# Nanobody mutants against a Streptomyces MaoC family dehydratase

Target, a MaoC family dehydratase from Streptomyces: MRALPSFLEINDDLAAAWCHTPWAATDMSYDGDAYHGVFDVDLAADVSDRAPYRPVLHGSILAQIVSYHTLASMLYAYTNDHVPALATLPKVALPEARKRIVVTSMKLSLRREVAQTRVPVRLTIDRVTDKWDSHRMAFAVLSVDVAGGLQTAELEGCFNFRDRIER

Starting nanobody, numbered sequentially along the chain: QLQLVESGGGLVQAGGSLRLSCTASGSVDVMGWFRQGPGKEREFVAYIFIDDGRTYYADSVKGRFTISRDNAKNTLYLQMNSLKSEDTAVYYCAAIPSDSFTTALVWGKGTRVTVSS

In silico complex, binder last:
């Protein structure tokens, strides 16, 4: 019997597929309600020495870490059966599962500056709608708090097992 | 507002059996069990869907555990057979209320199961 992947094993698999990022995800955990991660961020990576910005978390890096944590969390929830609506989906190995999860919308709110280099991220899966019978899909709505809510995101994503429709 | 009350936990020898119960205070669409062992994250054990009775189990418990319900009493059961030391955990009842527009689980307070060798 194959052991289910841990959150850290999922992070290792995803990190191998993402490269050249000014951040790295660590300390991944699930507490029964939320998916936690810490992102070690190089705040100066996108800033020229000749025209420096203040060393704060910019929107481009925020979008990257939110997207990454969302994918890791959706994979962990799917592979480990955290969400009843996902129990109807076929179980596939991580390389295939990564291809089946898509973020379809993202709304970022950067109301407060984040100047930390170790950035905690908390994600909840707020709703999953099972459309397996009609669409071979499931749809998710997610919320993310970054640095204790100083910045936030609302996302929509899907688990898509639909092959191309033939005519 | 949905309340879930577990019972039936206790000490049992390896190879033994135990039945957990969970009573829901209101209508639910899904009920299930999770568990949290010492130093481990909370993990899925089993679900039952109220509308059609479909069941799903974690691979680690398939063939040993049986989830069932008594709709008249609004009570969920987990029959645990062939218990192993790795089954030692706090077992949490979980449910999705019928009037919920989210997929967030409501949790019970848990019942402790200890499997001695």
């Amino acid at each position: 019997m194959r052991a289910l992947p841990s959150f850290l094993e999922i992070n290792d698999d995803l990190a191998a597929a993402w490269c050249h990022t000014p951040w790295a995800a660590t300390d991944m955990s699930y507490d029964g309600d939320a998916y936690h991660g810490v992102f070690d961020v190089d705040l100066a990576a996108d800033v020229s020495d000749r025209a420096p910005y203040r060393p704060v978390l910019h929107g481009s890096i925020l979008a990257q870490i939110v997207s990454y944590h969302t994918l890791a969390s959706m994979l962990y929830a799917y592979t480990n059966d955290h969400v009843p609506a996902l129990a109807t989906l076929p179980k596939v190995a991580l390389p295939e599962a990564r291809k089946r999860i898509v973020v379809t919308s993202m709304k970022l709110s950067l109301r407060r500056e984040v100047a930390q280099t170790r950035v905690p991220v908390r994600l909840t899966i707020d709703r999953v709608t099972d459309k397996w019978d009609s669409h071979r899909m499931a749809f998710a709505v997610l919320s993310v708090d970054v640095a204790g809510g100083l910045q936030t995101a609302e996302l929509e994503g899907c688990f898509n097992f639909r092959d191309r429709i033939e005519r | 507002q949905l309340q879930l009350v577990e019972s039936g936990g206790g000490l049992v020898q390896a190879g033994g059996s135990l039945r957990l119960s969970c009573t829901a205070s209101g209508s639910v669409d899904v009920m299930g069990w999770f568990r949290q062992g010492p130093g481990k994250e909370r993990e899925f054990v089993a679900y039952i869907f109220i509308d059609d009775g479909r069941t799903y189990y974690a691979d680690s418990v398939k063939g040993r555990f049986t989830i069932s319900r008594d709709n008249a009493k609004n009570t969920l059961y987990l029959q645990m057979n062939s218990l192993k030391s790795e089954d030692t955990a706090v077992y949490y009842c979980a449910a999705i209320p019928s009037d919920s527009f989210t997929t967030a689980l409501v949790w019970g307070k848990g019942t402790r199961v200890t499997v001695s060798s």

All structures and binding effects described here are computed, not measured.

## Y56A

Binder Y56 sits just after the CDR2 loop and rests against A87, in a helix of the target. Cutting it back to alanine is predicted to diminish binding, so the starting design remains the running best. The mutant has no reliable pose from which to read contacts. A lone methyl group may be too little to fill this spot or to support the neighboring binder side chains.

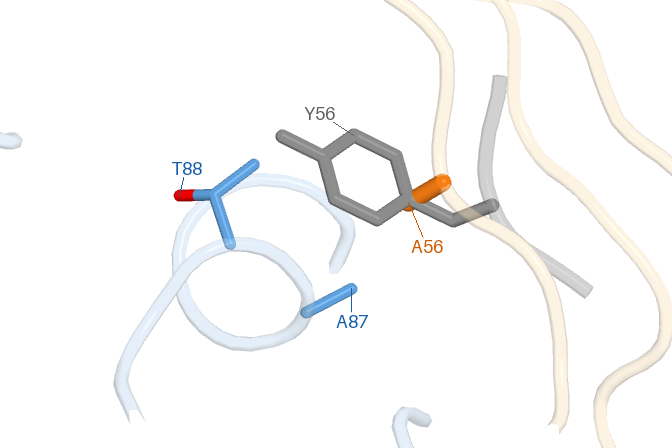
Y56A beside target A87 and T88, with the old side chain in gray, the new one in orange and the target's residues in blue. These views use one predicted model apiece and draw its polar contacts as dashes; the discussion ignores those that don't recur across predictions.

## Y47L

Binder Y47, at the start of CDR2, hydrogen-bonds to the backbone of target D81 and H82 and lies against V83 and P84. With leucine in its place, predicted binding is much weaker, and the mutation is dropped. The nanobody cannot be placed on the target with confidence. Leucine has neither a hydroxyl nor a flat ring, so it probably gives up both the hydrogen bonds and the fit against this loop.

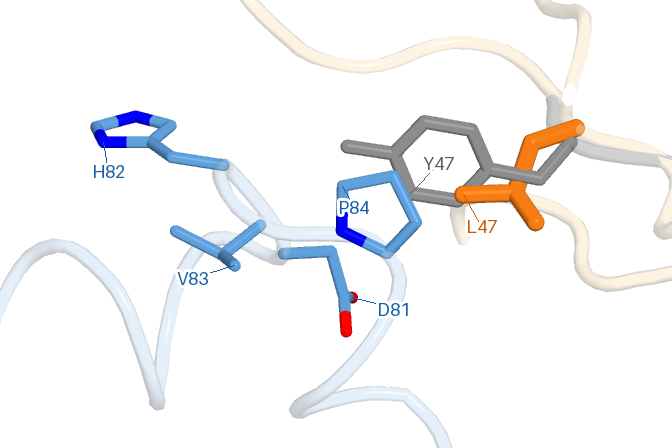
Y47L laid onto the earlier design's pose, with target D81, H82, V83 and P84.

## Y56V

This mutant puts valine in place of binder Y56, the tyrosine that leans on target A87. Computed binding goes up, and Y56V becomes part of the running best. V56 only grazes target A87 and T88, while binder F49 picks up a contact with T88. A large ring therefore seems unnecessary here. Valine's branched side chain suits a strand and may support its neighbors better than alanine does, while leaving more room than tyrosine.

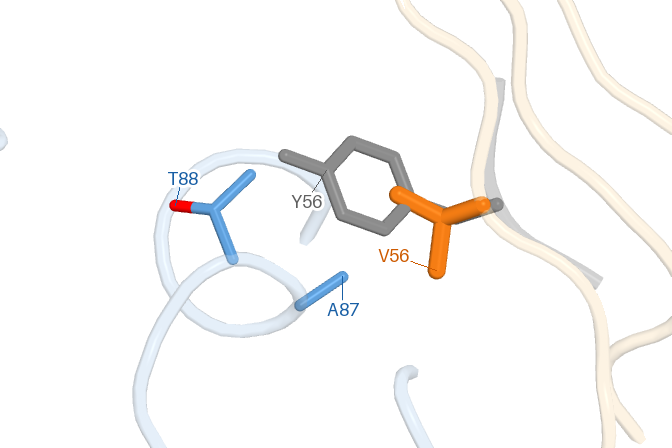
Y56V with target A87 and T88.

## L105F

Binder L105, in CDR3, is one of several side chains gathered around target P84, and here it becomes phenylalanine. The change is predicted to stabilize the complex and is carried forward with Y56V.

F105 still touches P84, and the differences appear around it. Binder T102 gains a hydrogen bond to the backbone of target D126, and binder T103 gains one to the backbone of I125. Binder F49 trades target T88 for A87, while binder Y47 loses its packing against V83 and A87. Aromatic rings pair well with proline, and this one may also settle CDR3 against the target's strand.

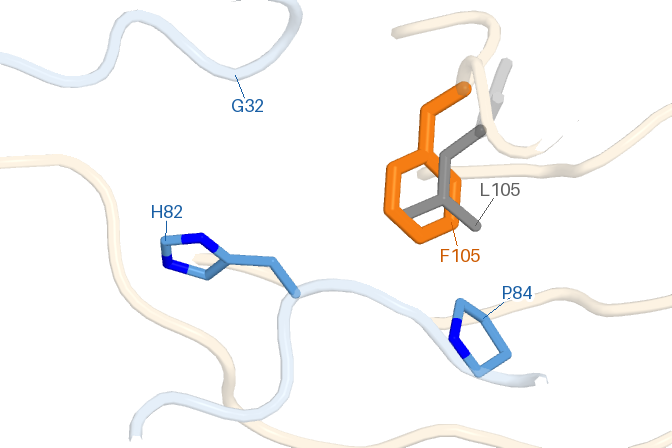
L105F with target G32, H82 and P84.

## T103V

Binder T103 lies along that strand, pairing backbone to backbone with target D126, hydrogen-bonding to the backbone of I125 and touching V83, R127 and V128. Swapping it for valine brings a predicted loss, so threonine stays. V103 keeps the backbone pairing and the packing, but it now rests against I125 without a hydrogen bond. Because the two side chains are nearly the same shape, the missing hydroxyl is the likely cause.

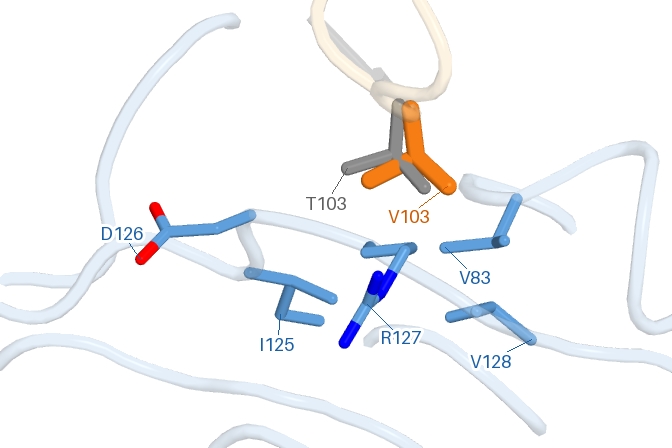
T103V with target V83 and the strand from I125 to V128.

## F105S

Serine replaces binder F105, whose ring covers part of target P84. Computed binding goes down sharply relative to the running best, and no dependable pose emerges. A small polar side chain presumably leaves the proline's nonpolar surface uncovered and offers CDR3 little support.

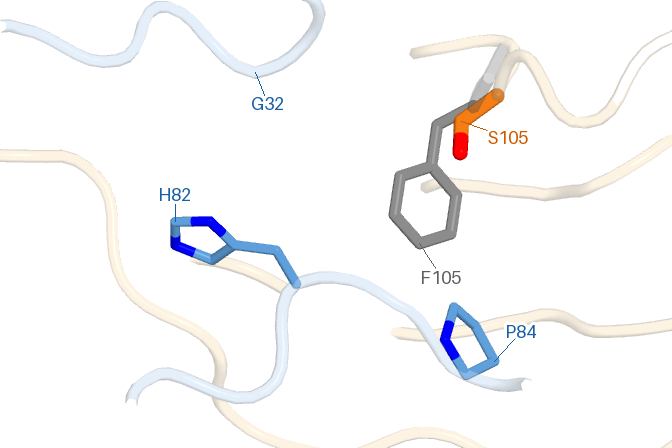
F105S superimposed on the earlier design's pose, with target G32, H82 and P84.

## Y47F

In the running best, binder Y47 bonds to the backbone of target D81 and H82 and touches P84. Phenylalanine removes only its hydroxyl. The result is a large predicted loss, and the mutant is set aside. Its pose is uncertain, but so small a chemical change points to the hydroxyl and its backbone hydrogen bonds as something the ring alone cannot replace.

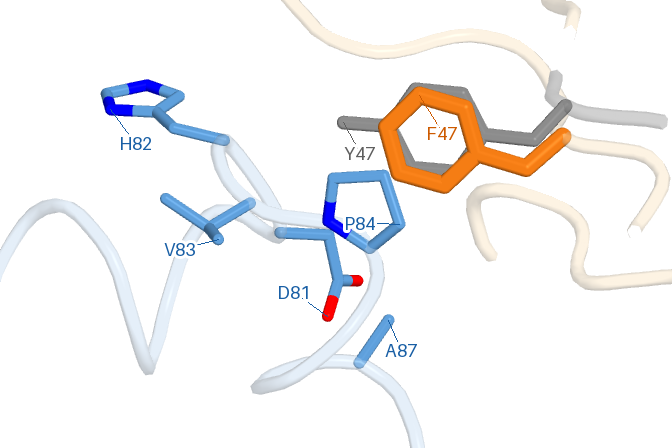
Y47F with target D81, H82, V83, P84 and A87.

## T103K

Lysine takes the place of binder T103, which hydrogen-bonds to target I125 and D126 and sits among V83, R127 and V128. The mutation is predicted to destabilize the complex severely and is not kept. With no trustworthy structure, the reason is an inference: lysine is probably too long to reproduce threonine's bond to the backbone, and it brings a positive charge near target R127.

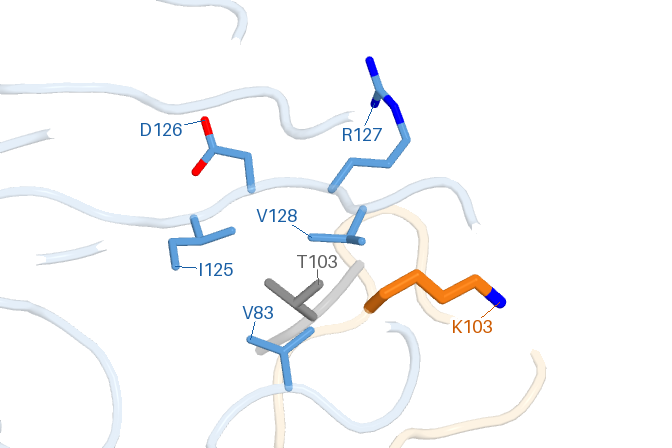
T103K laid onto the earlier design's pose, with target V83 and I125 to V128.

## F105T

Binder F105, in contact with target P84, is changed to threonine. Predicted binding is far weaker, and phenylalanine is retained. The mutant's position on the target is unresolved. Threonine has one more methyl group than serine, but it is still short and polar, and it likely cannot cover the proline as leucine or phenylalanine can.

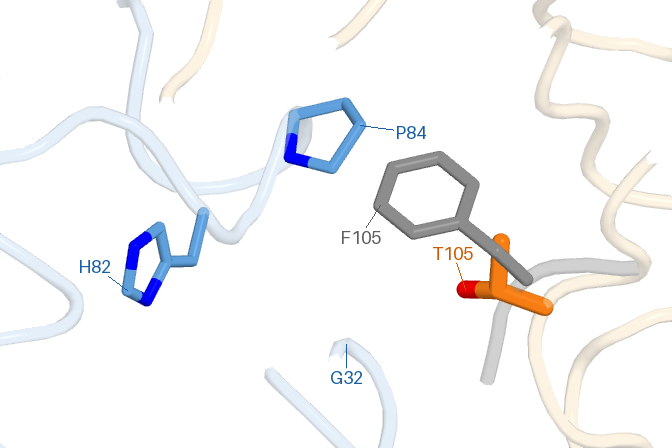
F105T placed on the earlier design's pose, with target G32, H82 and P84.

## F105Y

This mutation adds a hydroxyl to the tip of binder F105, the ring lying against target P84. It is predicted to diminish binding greatly, leaving the running best unchanged. No convincing pose shows where the hydroxyl goes. The space around the ring may be too tight for it, or it may be buried without a hydrogen-bond partner.

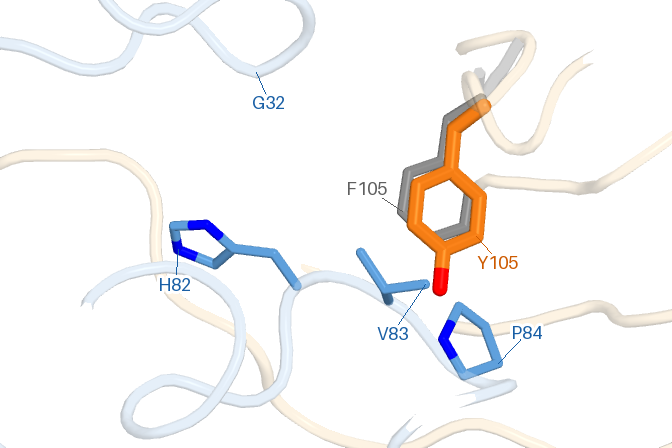
F105Y with target G32, H82, V83 and P84.

## T102Y

Binder T102, in CDR3, makes a hydrogen bond to the backbone of target D126. When it becomes tyrosine, computed binding goes down steeply, and the mutation is discarded. The new contacts cannot be assigned reliably. Tyrosine carries its hydroxyl much farther from the main chain, and its bulk may keep CDR3 from lying close to the target's strand.

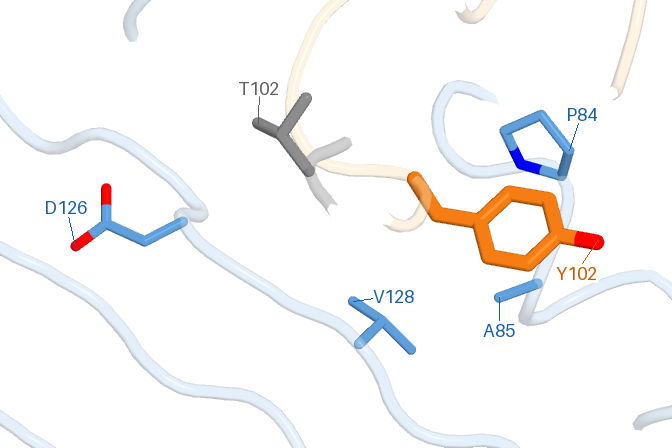
T102Y with target P84, A85, D126 and V128.

## T103L

Leucine is substituted for binder T103, which bonds to target I125 and D126 and packs against V83, R127 and V128. A large predicted loss follows, with no well-defined pose, and T103 remains. Like valine, leucine lacks the hydroxyl, but it is also longer and branches at a different carbon. Together, the valine, lysine and leucine mutants suggest that losing the hydroxyl is costly and that outgrowing threonine's shape costs more.

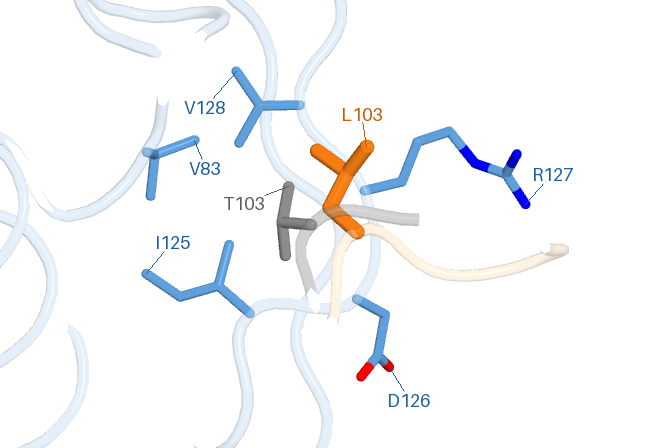
T103L with target V83, I125, D126, R127 and V128.

## Y47S

Binder Y47 reaches the backbone of target D81 and H82 while resting on P84; serine offers a hydroxyl on a much shorter side chain. Predicted binding is much weaker than for the running best, and the modelled placement is unreliable. Serine's hydroxyl probably falls well short of the loop, and no ring is left to meet the proline.

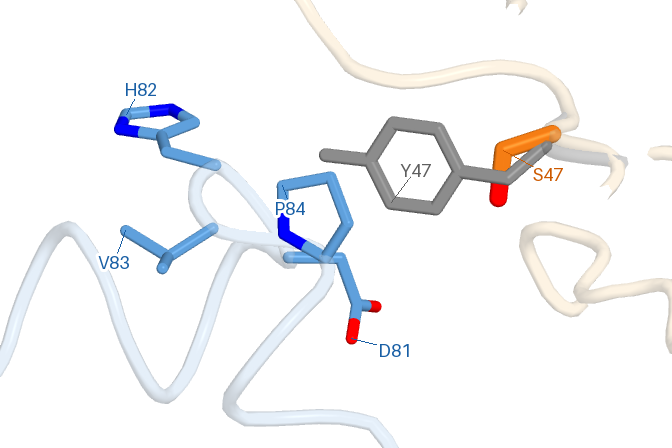
Y47S overlaid on the earlier design's pose, with target D81, H82, V83 and P84.

## Y47H

Histidine, an aromatic residue that can form hydrogen bonds, replaces binder Y47 at its contact with target D81, H82 and P84. This is predicted to destabilize the complex strongly, so tyrosine stays. No credible pose is available, but histidine is shorter and more polar and may not span the same distance. The four substitutions suggest that this position needs both tyrosine's ring and the hydroxyl at its far end.

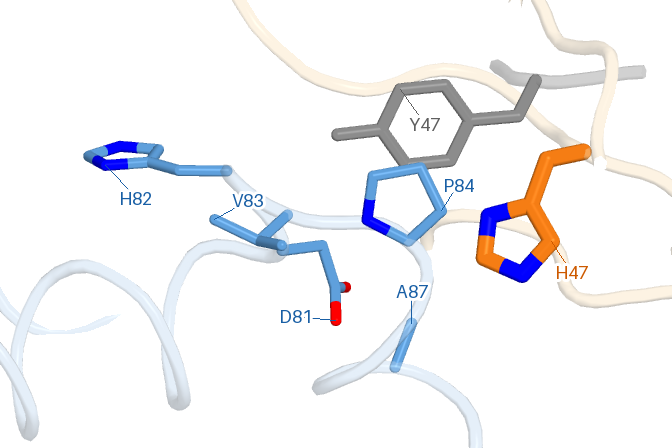
Y47H with target D81, H82, V83, P84 and A87.

## V30Y

Binder V30, in CDR1, is a small member of the group surrounding target P84. Enlarging it to tyrosine makes computed binding go far down, and valine is kept. The mutant does not settle into a clear binding mode. With binder Y47, F49 and F105 already against the proline, there may be no room for another ring.

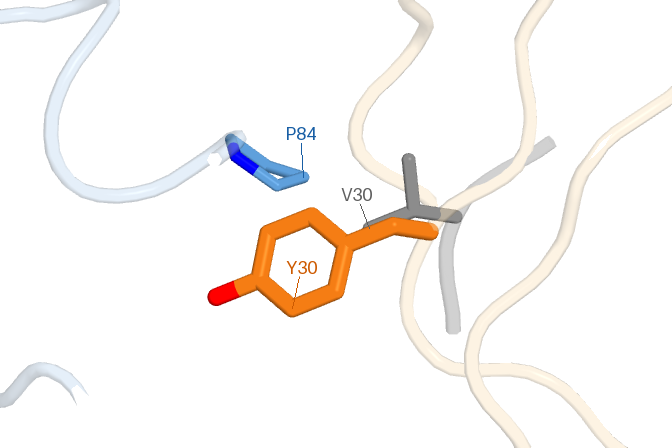
V30Y with target P84.

## F49I

Binder F49, in CDR2, lies against P84 and A87 on the target's helix and is mutated to isoleucine. The predicted loss is large, and the running best stands. The pose is too uncertain to show what isoleucine touches. Both residues are hydrophobic, so the reach and flat face of phenylalanine are probably what suit this surface.

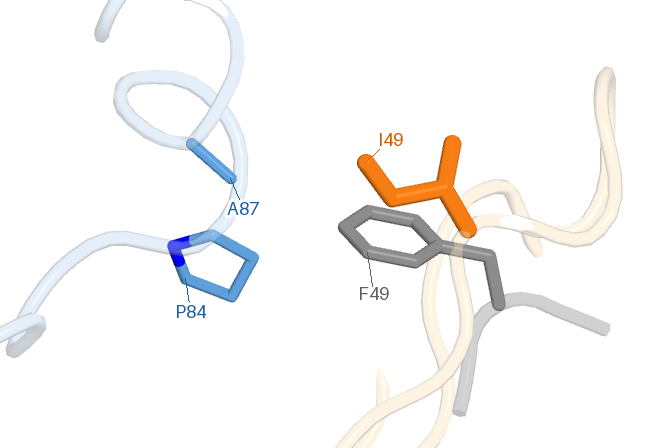
F49I with target P84 and A87.

## V28T

Binder V28, in CDR1, has no consistent contact with the target, and threonine exchanges one of its methyl groups for a hydroxyl. The mutation is predicted to boost binding and joins the running best. T28 makes no lasting contact either. Elsewhere, binder S60 takes over from D59 against target M1, and binder F49 loses its contact with A87. These shifts do not explain the gain, though an indirect effect on the shape of CDR1 is possible.

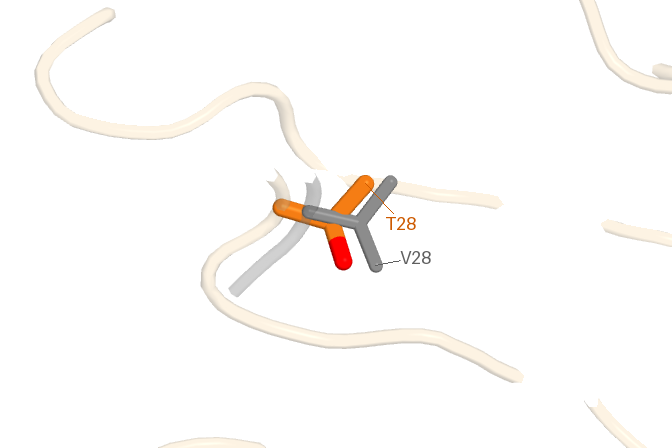
V28T, with no target residue close enough to be drawn.

## V28T, Y56V and L105F together

The best design overall carries these three mutations: QLQLVESGGGLVQAGGSLRLSCTASGSTDVMGWFRQGPGKEREFVAYIFIDDGRTVYADSVKGRFTISRDNAKNTLYLQMNSLKSEDTAVYYCAAIPSDSFTTAFVWGKGTRVTVSS

Its predicted binding is much stronger than that of the starting nanobody, and its interface is modelled with moderate confidence.

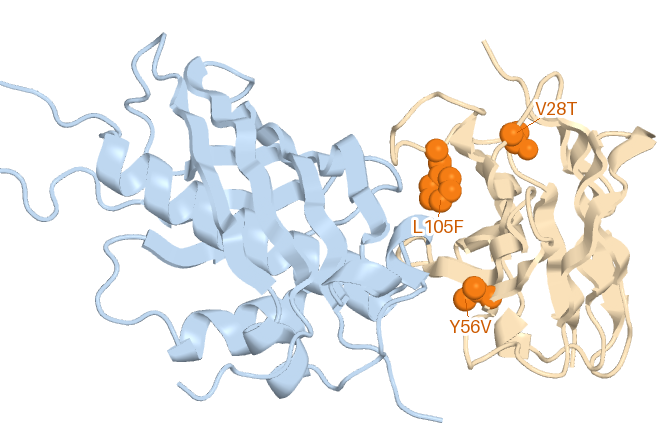
The whole final complex, with the target in pale blue, the binder in pale orange and the side chains that differ from the start as orange spheres.

## What the predictions favor

The modelled interface centers on target P84, which is enclosed by binder V30, Y47, F49 and F105. The predictions favor a compact side chain at position 30 and phenylalanine at 49 and 105, with leucine a weaker option at 105.

Around this core, they favor hydrogen bonds to the target's backbone. In the final design, binder Y47 bonds to the loop at D81, H82 and V83, while binder T102 and T103 hold the strand at I125 and D126. Tyrosine seems to supply the reach needed for the loop, and threonine the short polar side chain that suits the strand. Binder F34, E41, F44 and W107 also meet the target, but no mutant tests their importance.

At the margins, valine is preferred to tyrosine or alanine at binder position 56, and threonine to valine at 28, although neither makes much direct contact. The predictions argue against replacing Y47, putting a hydroxyl-bearing residue at 105, trading the ring at 49 for a branched chain, removing the hydroxyl at 103, or adding bulk at 30, 102 or 103.